Client: The site on my target, a TfoX N-terminal domain-containing protein from Bacteroidota, has a loop phenylalanine with lysines and an arginine around it. I have a nanobody designed against it.

The target sequence is: MTAAETQFDAMAQALEGAEDVTRGKLFGHPSLQVKGKAFALRYHDELVFKLGRSRVDDLLATHPEAVRFDPSGKGRAMKDWLHVPLSLGVDWLAWAESARKFVHDHA

The starting nanobody is: QVQLVESGGGSVQAGGSLRLSCAASGQTFSIRSMGWFRQAPGKEREGVAALNLVGGSTYYADSVKGRFTVSLDNAKNTVYLQMNSLKPEDTALYYCAADDLDINDLEYAELFEYWGQGTQVTVSA

Modelled complex:
Amino acid sequence: MTAAETQFDAMAQALEGAEDVTRGKLFGHPSLQVKGKAFALRYHDELVFKLGRSRVDDLLATHPEAVRFDPSGKGRAMKDWLHVPLSLGVDWLAWAESARKFVHDHA
Amino acid sequence: QVQLVESGGGSVQAGGSLRLSCAASGQTFSIRSMGWFRQAPGKEREGVAALNLVGGSTYYADSVKGRFTVSLDNAKNTVYLQMNSLKPEDTALYYCAADDLDINDLEYAELFEYWGQGTQVTVSA
Repeated sequence: MTAAETQFDAMAQALEGAEDVTRGKLFGHPSLQVKGKAFALRYHDELVFKLGRSRVDDLLATHPEAVRFDPSGKGRAMKDWLHVPLSLGVDWLAWAESARKFVHDHA
Repeated sequence: QVQLVESGGGSVQAGGSLRLSCAASGQTFSIRSMGWFRQAPGKEREGVAALNLVGGSTYYADSVKGRFTVSLDNAKNTVYLQMNSLKPEDTALYYCAADDLDINDLEYAELFEYWGQGTQVTVSA
């Protein structure tokens, strides 16, 4: 089990206690969903969060290791989604909850 | 390289029907999603209908559910959009799009790599 798989499972276990969080897939990758919409995703060995464009822009300015999520790898990055290397060592559960709230409030 | 060619657009009175076709050619073996988008003058492009070719799932905008049906002819690499009970607000330039990702929703228009030139649909009151 990779570090990303371990961290994703930990976030899922913590958040599935909330009434409306479920597991699913987005673009063929494991995801966490609220109201049927994905807010977090395990992309290979890294984590991806739907935080909204304003928050993503702020985090890119302060975390140069993060990038906008480009699921195809063809330069069509998604403005609301932040792709985060595990080495960044942030509070993953807090970021997952922030993403859940964003998606819940904009669903 | 994939080329998409739409056809079947035209003018129709409200309540009428049209069927749009989108023929795909070229290196189509990798295509996993196809969809229909539309853009009315002065408005942003919006998703209308999509078909995930891997699982056969279909997705529709709320404004067209029950009136539009997307379908696939695998033998011809052609996707259709059957548009029934047309309304003046359906007037738009309709585009076909395709991509090699498993796209599960209409909100991800920016992910589609291949686009047709569009076919005009005009619905008069």

Consultant: Every structure and binding outcome here is predicted, and none is measured. Numbering runs sequentially along each chain, with no antibody scheme. The binder's CDR3 sets greasy side chains against that phenylalanine, F27, and its neighbours, and acidic ones against the target's K37, K50, K74 and R76. Each mutant is compared with the parent, the best design up to that point.

Client: The binder's D105 forms a salt bridge with the target's K37. Does D105→E outperform the parent?

Consultant: No, predicted binding is on par. The longer glutamate only grazes the target's L26, G36, K37 and A38. The bridge goes at no evident cost, so it may contribute little. The parent stays.

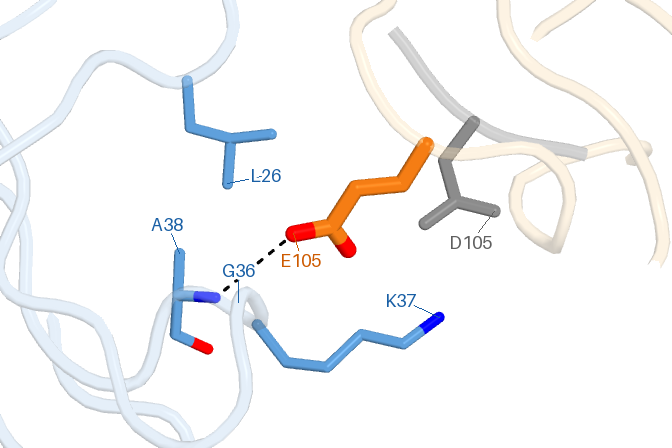
D105→E near the target's L26, G36, K37 and A38, with the old side chain gray, the new one orange and target residues blue. The close-ups each come from a single predicted structure, whose polar contacts are dashed; some don't hold up in repeat predictions, and the text doesn't count them.

Client: The binder's L111 rests against the target's F27, P71 and M78 and hydrogen-bonds to R76 through the backbone. Would L111→W mature affinity?

Consultant: No, it erodes predicted affinity and is dropped. No reliable binding arrangement emerges, perhaps because the indole is too bulky for leucine's space.

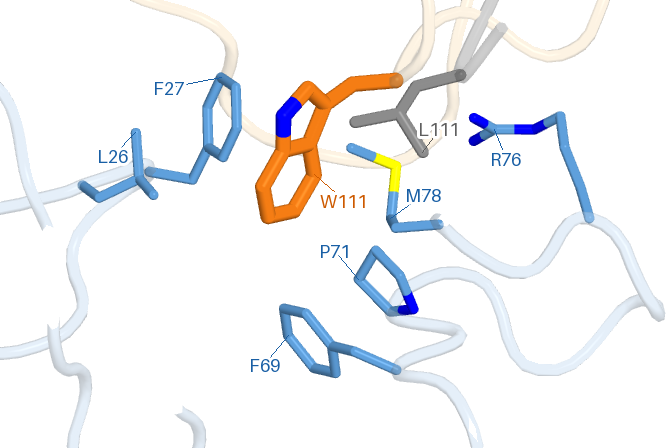
L111→W among the target's L26, F27, F69, P71, R76 and M78.

Client: The binder's E113 pairs with the target's K74 and leans on R76. Does E113→W reduce binding?

Consultant: No, predicted binding holds, though with no gain the parent stays. The mutant's placement is uncertain, so I cannot say what, if anything, replaces the salt bridge.

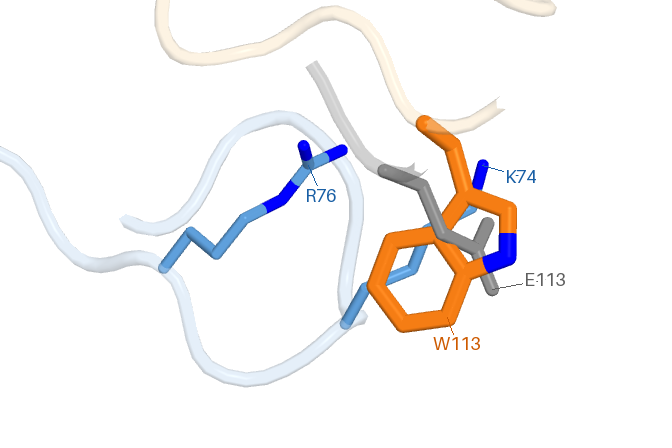
E113→W beside the target's K74 and R76.

Client: The binder's D102 lies against the target's F27. Suppose I say D102→S impairs recognition. True?

Consultant: True, recognition is predicted to suffer, so aspartate stays. The mutant has no dependable pose. Serine is shorter and uncharged, and may fit this loop of the target less well.

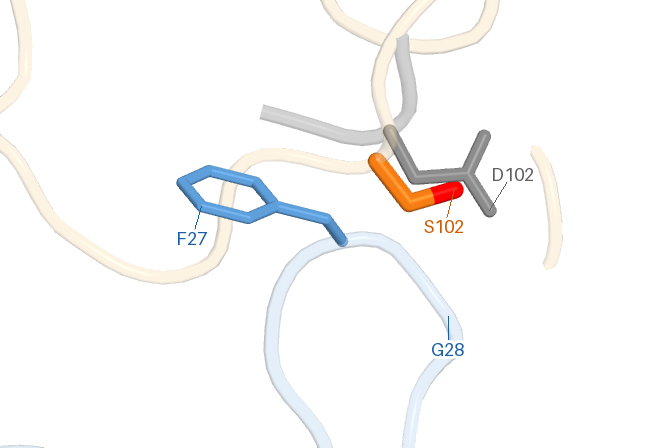
D102→S beside the target's F27 and G28.

Client: Take R32→K with N104→D. The binder's R32, in CDR1, has no steady target contact, and N104 brushes the target's K25. Does the pair outperform the parent?

Consultant: Yes, it is predicted to bind better and becomes the parent. K32 still makes no steady contact, D104 lightly touches the target's K25 and L26, and the binder's D102 gains a hydrogen bond to the backbone of G28. An extra acid plausibly suits this lysine-rich edge, but neither substitution can be credited alone.

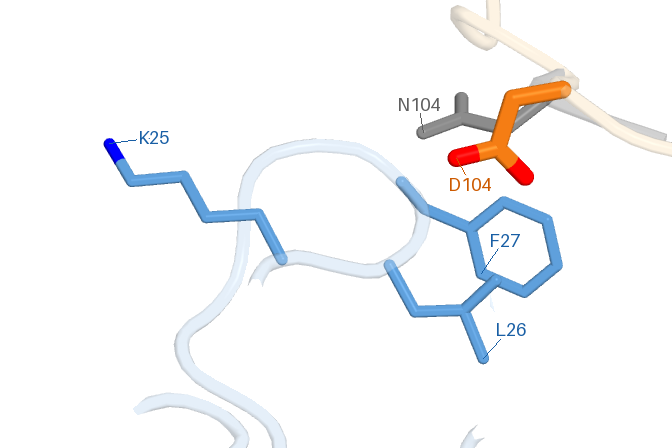
N104→D beside the target's K25, L26 and F27.

Client: In this parent, L111 still meets the target's F27, P71, M78 and R76. Is L111→I affinity-maturing?

Consultant: No, computed affinity falls, and leucine stays. The pose is unresolved. Isoleucine branches closer to the backbone, which this particular parent may accommodate poorly.

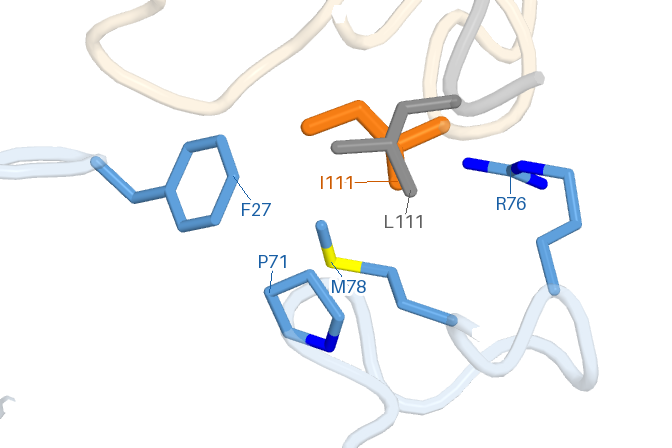
L111→I with the target's F27, P71, R76 and M78.

Client: Does L111→V, facing those same residues, reduce binding?

Consultant: Yes, predicted binding drops, and the mutant is set aside. It also lacks a convincing pose. Valine has the same early branch and one carbon fewer, so it may fall short of the greasy patch.

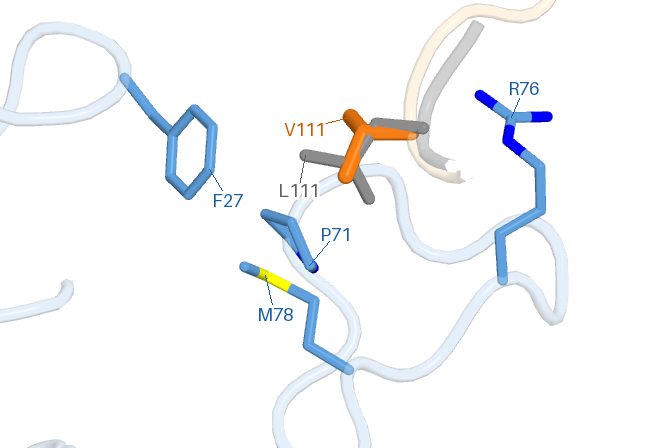
L111→V with the target's F27, P71, R76 and M78.

Client: The binder's E107 bridges the target's K37 and K50, while F112 just grazes R76. Would E107→N with F112→G impair recognition?

Consultant: Yes, severely in the prediction, and neither is kept. No trustworthy pose remains. Asparagine gives up the charge and glycine may loosen CDR3, but this mutant cannot separate the two effects.

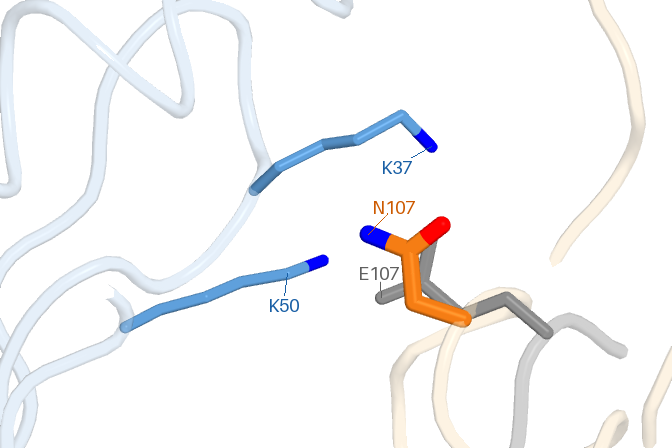
E107→N near the target's K37 and K50.

Client: The binder's Y108 nestles against the target's L26, F27 and M78. Does Y108→L beat the parent?

Consultant: No, it is predicted to underperform by a wide margin, so tyrosine stays. The binder finds no settled position. Leucine is greasy too, which suggests the site needs tyrosine's broad ring, its hydroxyl or both.

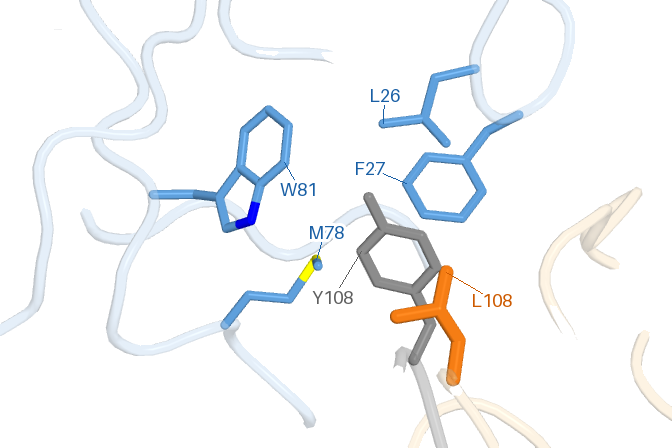
Y108→L among the target's L26, F27, M78 and W81.

Client: Back at E107, with its bridges to the target's K37 and K50, would E107→Y mature affinity?

Consultant: No, predicted affinity erodes sharply, and glutamate is retained. There is no reliable pose to inspect. Both replacements at this position remove the negative charge, which points to lysine pairing as its job, though tyrosine's bulk may hurt as well.

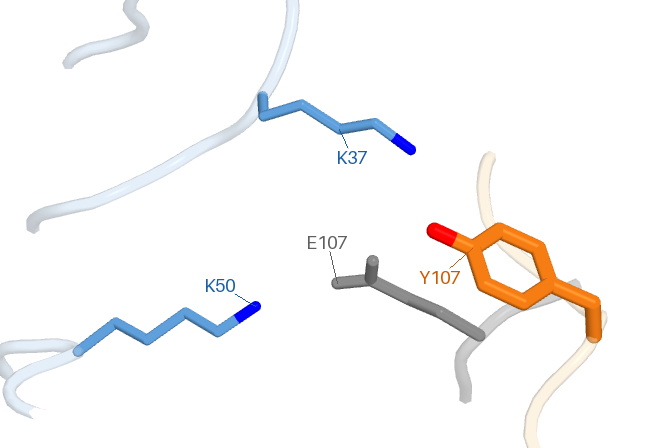
E107→Y laid onto the parent's pose, near the target's K37 and K50.

Client: The binder's L101 sits against the target's P71 and S72. Does L101→P reduce binding?

Consultant: Yes, predicted binding falls a long way, and leucine stays. The mutant cannot be placed with confidence. Proline shortens the side chain's reach and restricts the backbone, and either could upset CDR3.

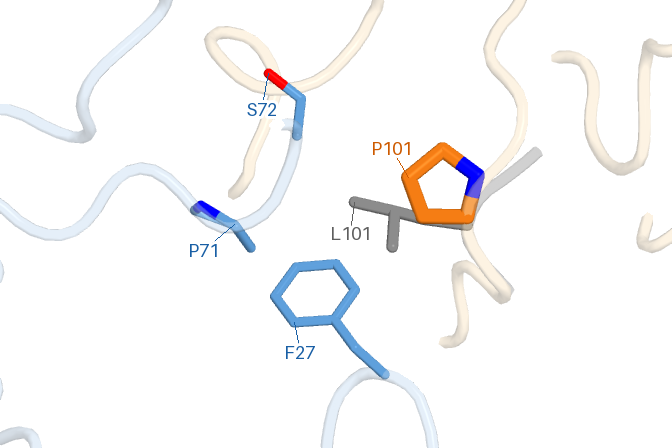
L101→P near the target's F27, P71 and S72.

Client: Consider L111→W on the parent carrying K32 and D104, where leucine touches the target's F27, P71, M78 and R76. I say it impairs recognition. True?

Consultant: True, and here the predicted loss is large, so it is dropped. Again no clear pose emerges. The same direction in two parents supports a size limit at this position.

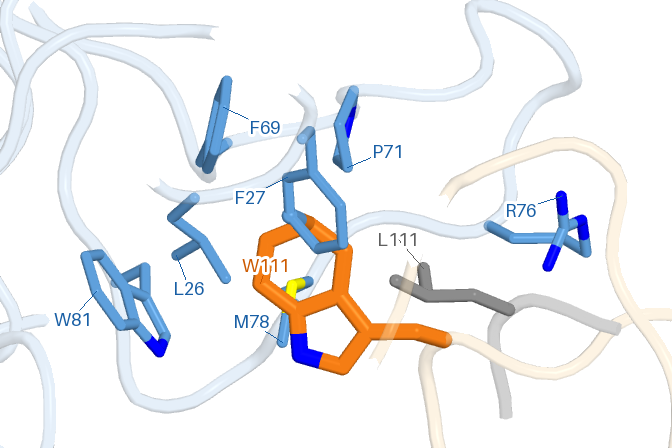
L111→W among the target's L26, F27, F69, P71, R76, M78 and W81.

Client: The binder's E110 makes only glancing contact with the target's R76. Does E110→K outperform the parent?

Consultant: Yes, by a large predicted margin, and it becomes the parent. K110 has no steady target contact, but the interface shifts. The binder's D102 gains a hydrogen bond to the backbone of F27, and D104 settles against L26 and bonds to the backbone of A38. Meanwhile E107 loses its bridge to K37, and L111 leaves F27 and P71. Direct contact does not explain the gain; the lysine may favor a different shape of this very acidic CDR3.

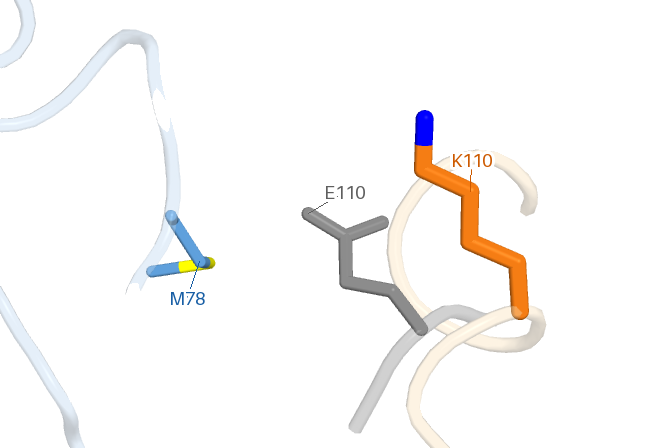
E110→K with the target's M78.

Client: Now the binder's L111 keeps just the target's M78 and the backbone bond to R76. Would L111→I mature affinity here?

Consultant: No, predicted affinity stays flat, and the parent is unchanged. Isoleucine keeps both contacts and reaches F27, while the binder's D105 stops pressing against K37. This substitution was unfavorable before, so the shifted interface seems more tolerant of its shape.

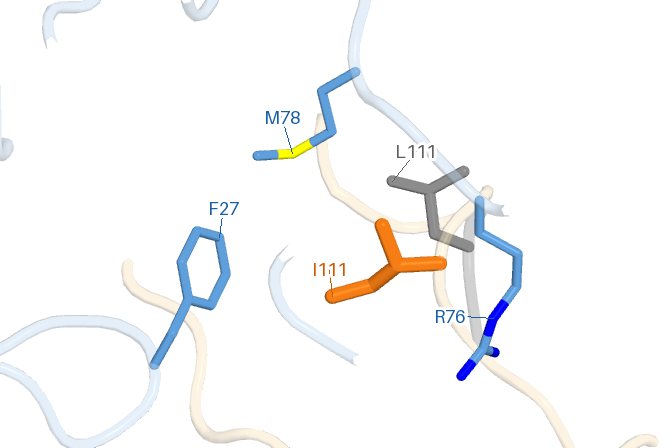
L111→I with the target's F27, R76 and M78.

Client: The binder's D102 touches the target's F27 and bonds to the backbone of F27 and G28, while L111 meets M78 and R76. Does D102→S with L111→M reduce binding?

Consultant: Yes, greatly in the prediction, and both are discarded. Methionine preserves leucine's contacts, but serine keeps only the G28 bond. The binder's D104 also loses L26 and A38, and D105 no longer presses against K37. Serine is the likelier cause, since it was unfavorable alone in the starting design, but methionine is not cleared.

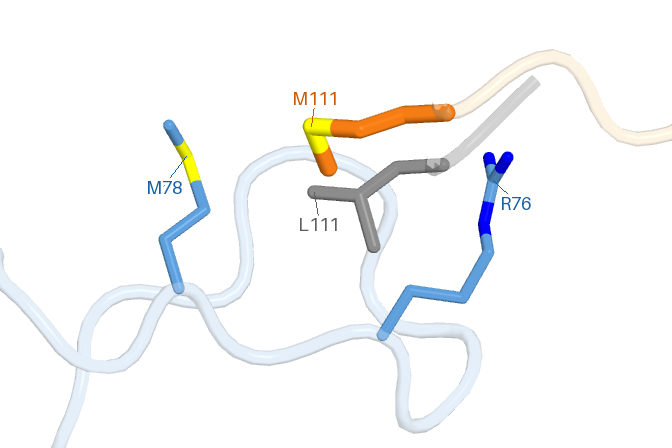
L111→M with the target's R76 and M78.

Client: The binder's E113 now lies along the target's K74 and forms a salt bridge with it. Is it true that E113→G impairs recognition?

Consultant: True, the predicted loss is large, and glutamate stays. The pose is uncertain. Tryptophan was tolerated in the starting design, so lost charge alone is a doubtful explanation. Glycine also removes the side chain and may make the loop's base too flexible.

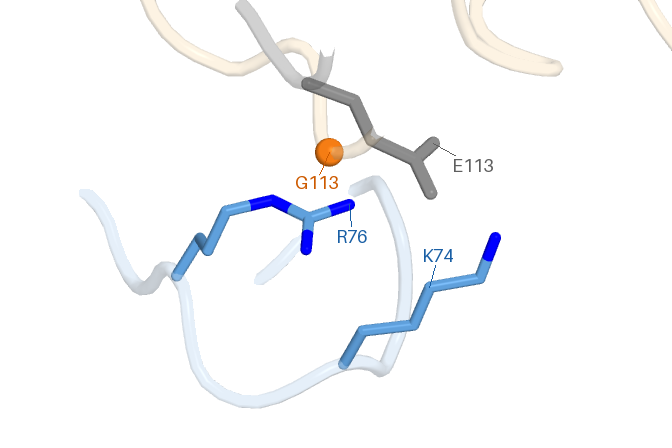
E113→G beside the target's K74 and R76.

Client: The binder's Y108 contacts the target's L26, F27 and M78 and now hydrogen-bonds to K50 and W81. Does Y108→R outperform the parent?

Consultant: No, it is predicted to do far worse and is not kept. No credible pose appears. Like leucine, arginine lacks the phenol ring, and it would probably bring positive charge close to K50.

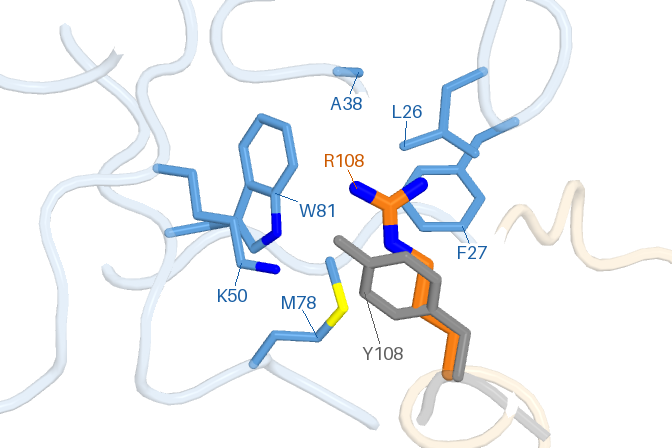
Y108→R laid onto the parent's pose, among the target's L26, F27, A38, K50, M78 and W81.

Client: The binder's A109 has no steady target contact. Would A109→I be affinity-maturing?

Consultant: Yes, predicted affinity improves, and it becomes the parent. I109 makes no steady contact either, and neighbouring Y108 loses touch with the target's L26. The contacts do not account for the gain, though a larger side chain might brace CDR3.

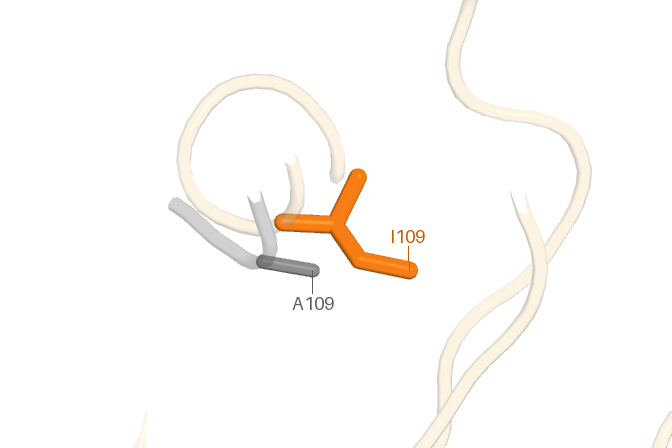
A109→I, with no target residue close enough to be drawn.

Client: Which design comes out best overall?

Consultant: The one carrying R32→K, N104→D, A109→I and E110→K. It is predicted to bind far better than the start, with moderate confidence in the modelled interface.

Its sequence is: QVQLVESGGGSVQAGGSLRLSCAASGQTFSIKSMGWFRQAPGKEREGVAALNLVGGSTYYADSVKGRFTVSLDNAKNTVYLQMNSLKPEDTALYYCAADDLDIDDLEYIKLFEYWGQGTQVTVSA

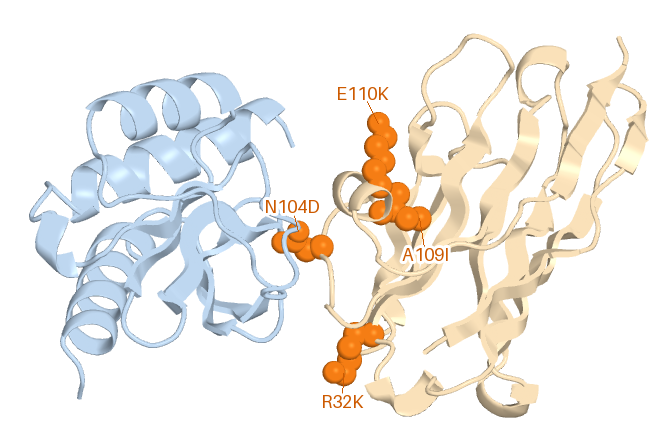
The whole final complex, with the target pale blue, the binder pale orange and side chains that differ from the start as orange spheres.

Client: What does this target want from a binder?

Consultant: The predictions favor a greasy centre with acids around it, all presented by CDR3. At the centre, the binder's Y108 covers the target's F27 and M78 and bonds to K50 and W81. L101 covers F27, P71 and S72, and position 111 suits a leucine-sized chain against M78.

Around them, the predictions favor aspartate at 102 for the backbone of F27 and G28, and glutamate at 107 for K50, despite the target's like-charged D80 nearby. The binder's D104 meets L26, K37 and A38, D100 and E113 pair with K74, and D105 pairs with K37, though that last bridge looks dispensable in the starting design. Lysine at 110 and isoleucine at 109 help without steady target contact, perhaps by shaping the loop.

The predictions argue against replacing Y108 with leucine or arginine, removing the acid at 102 or 107, and placing proline at 101, tryptophan or valine at 111, or glycine at 113.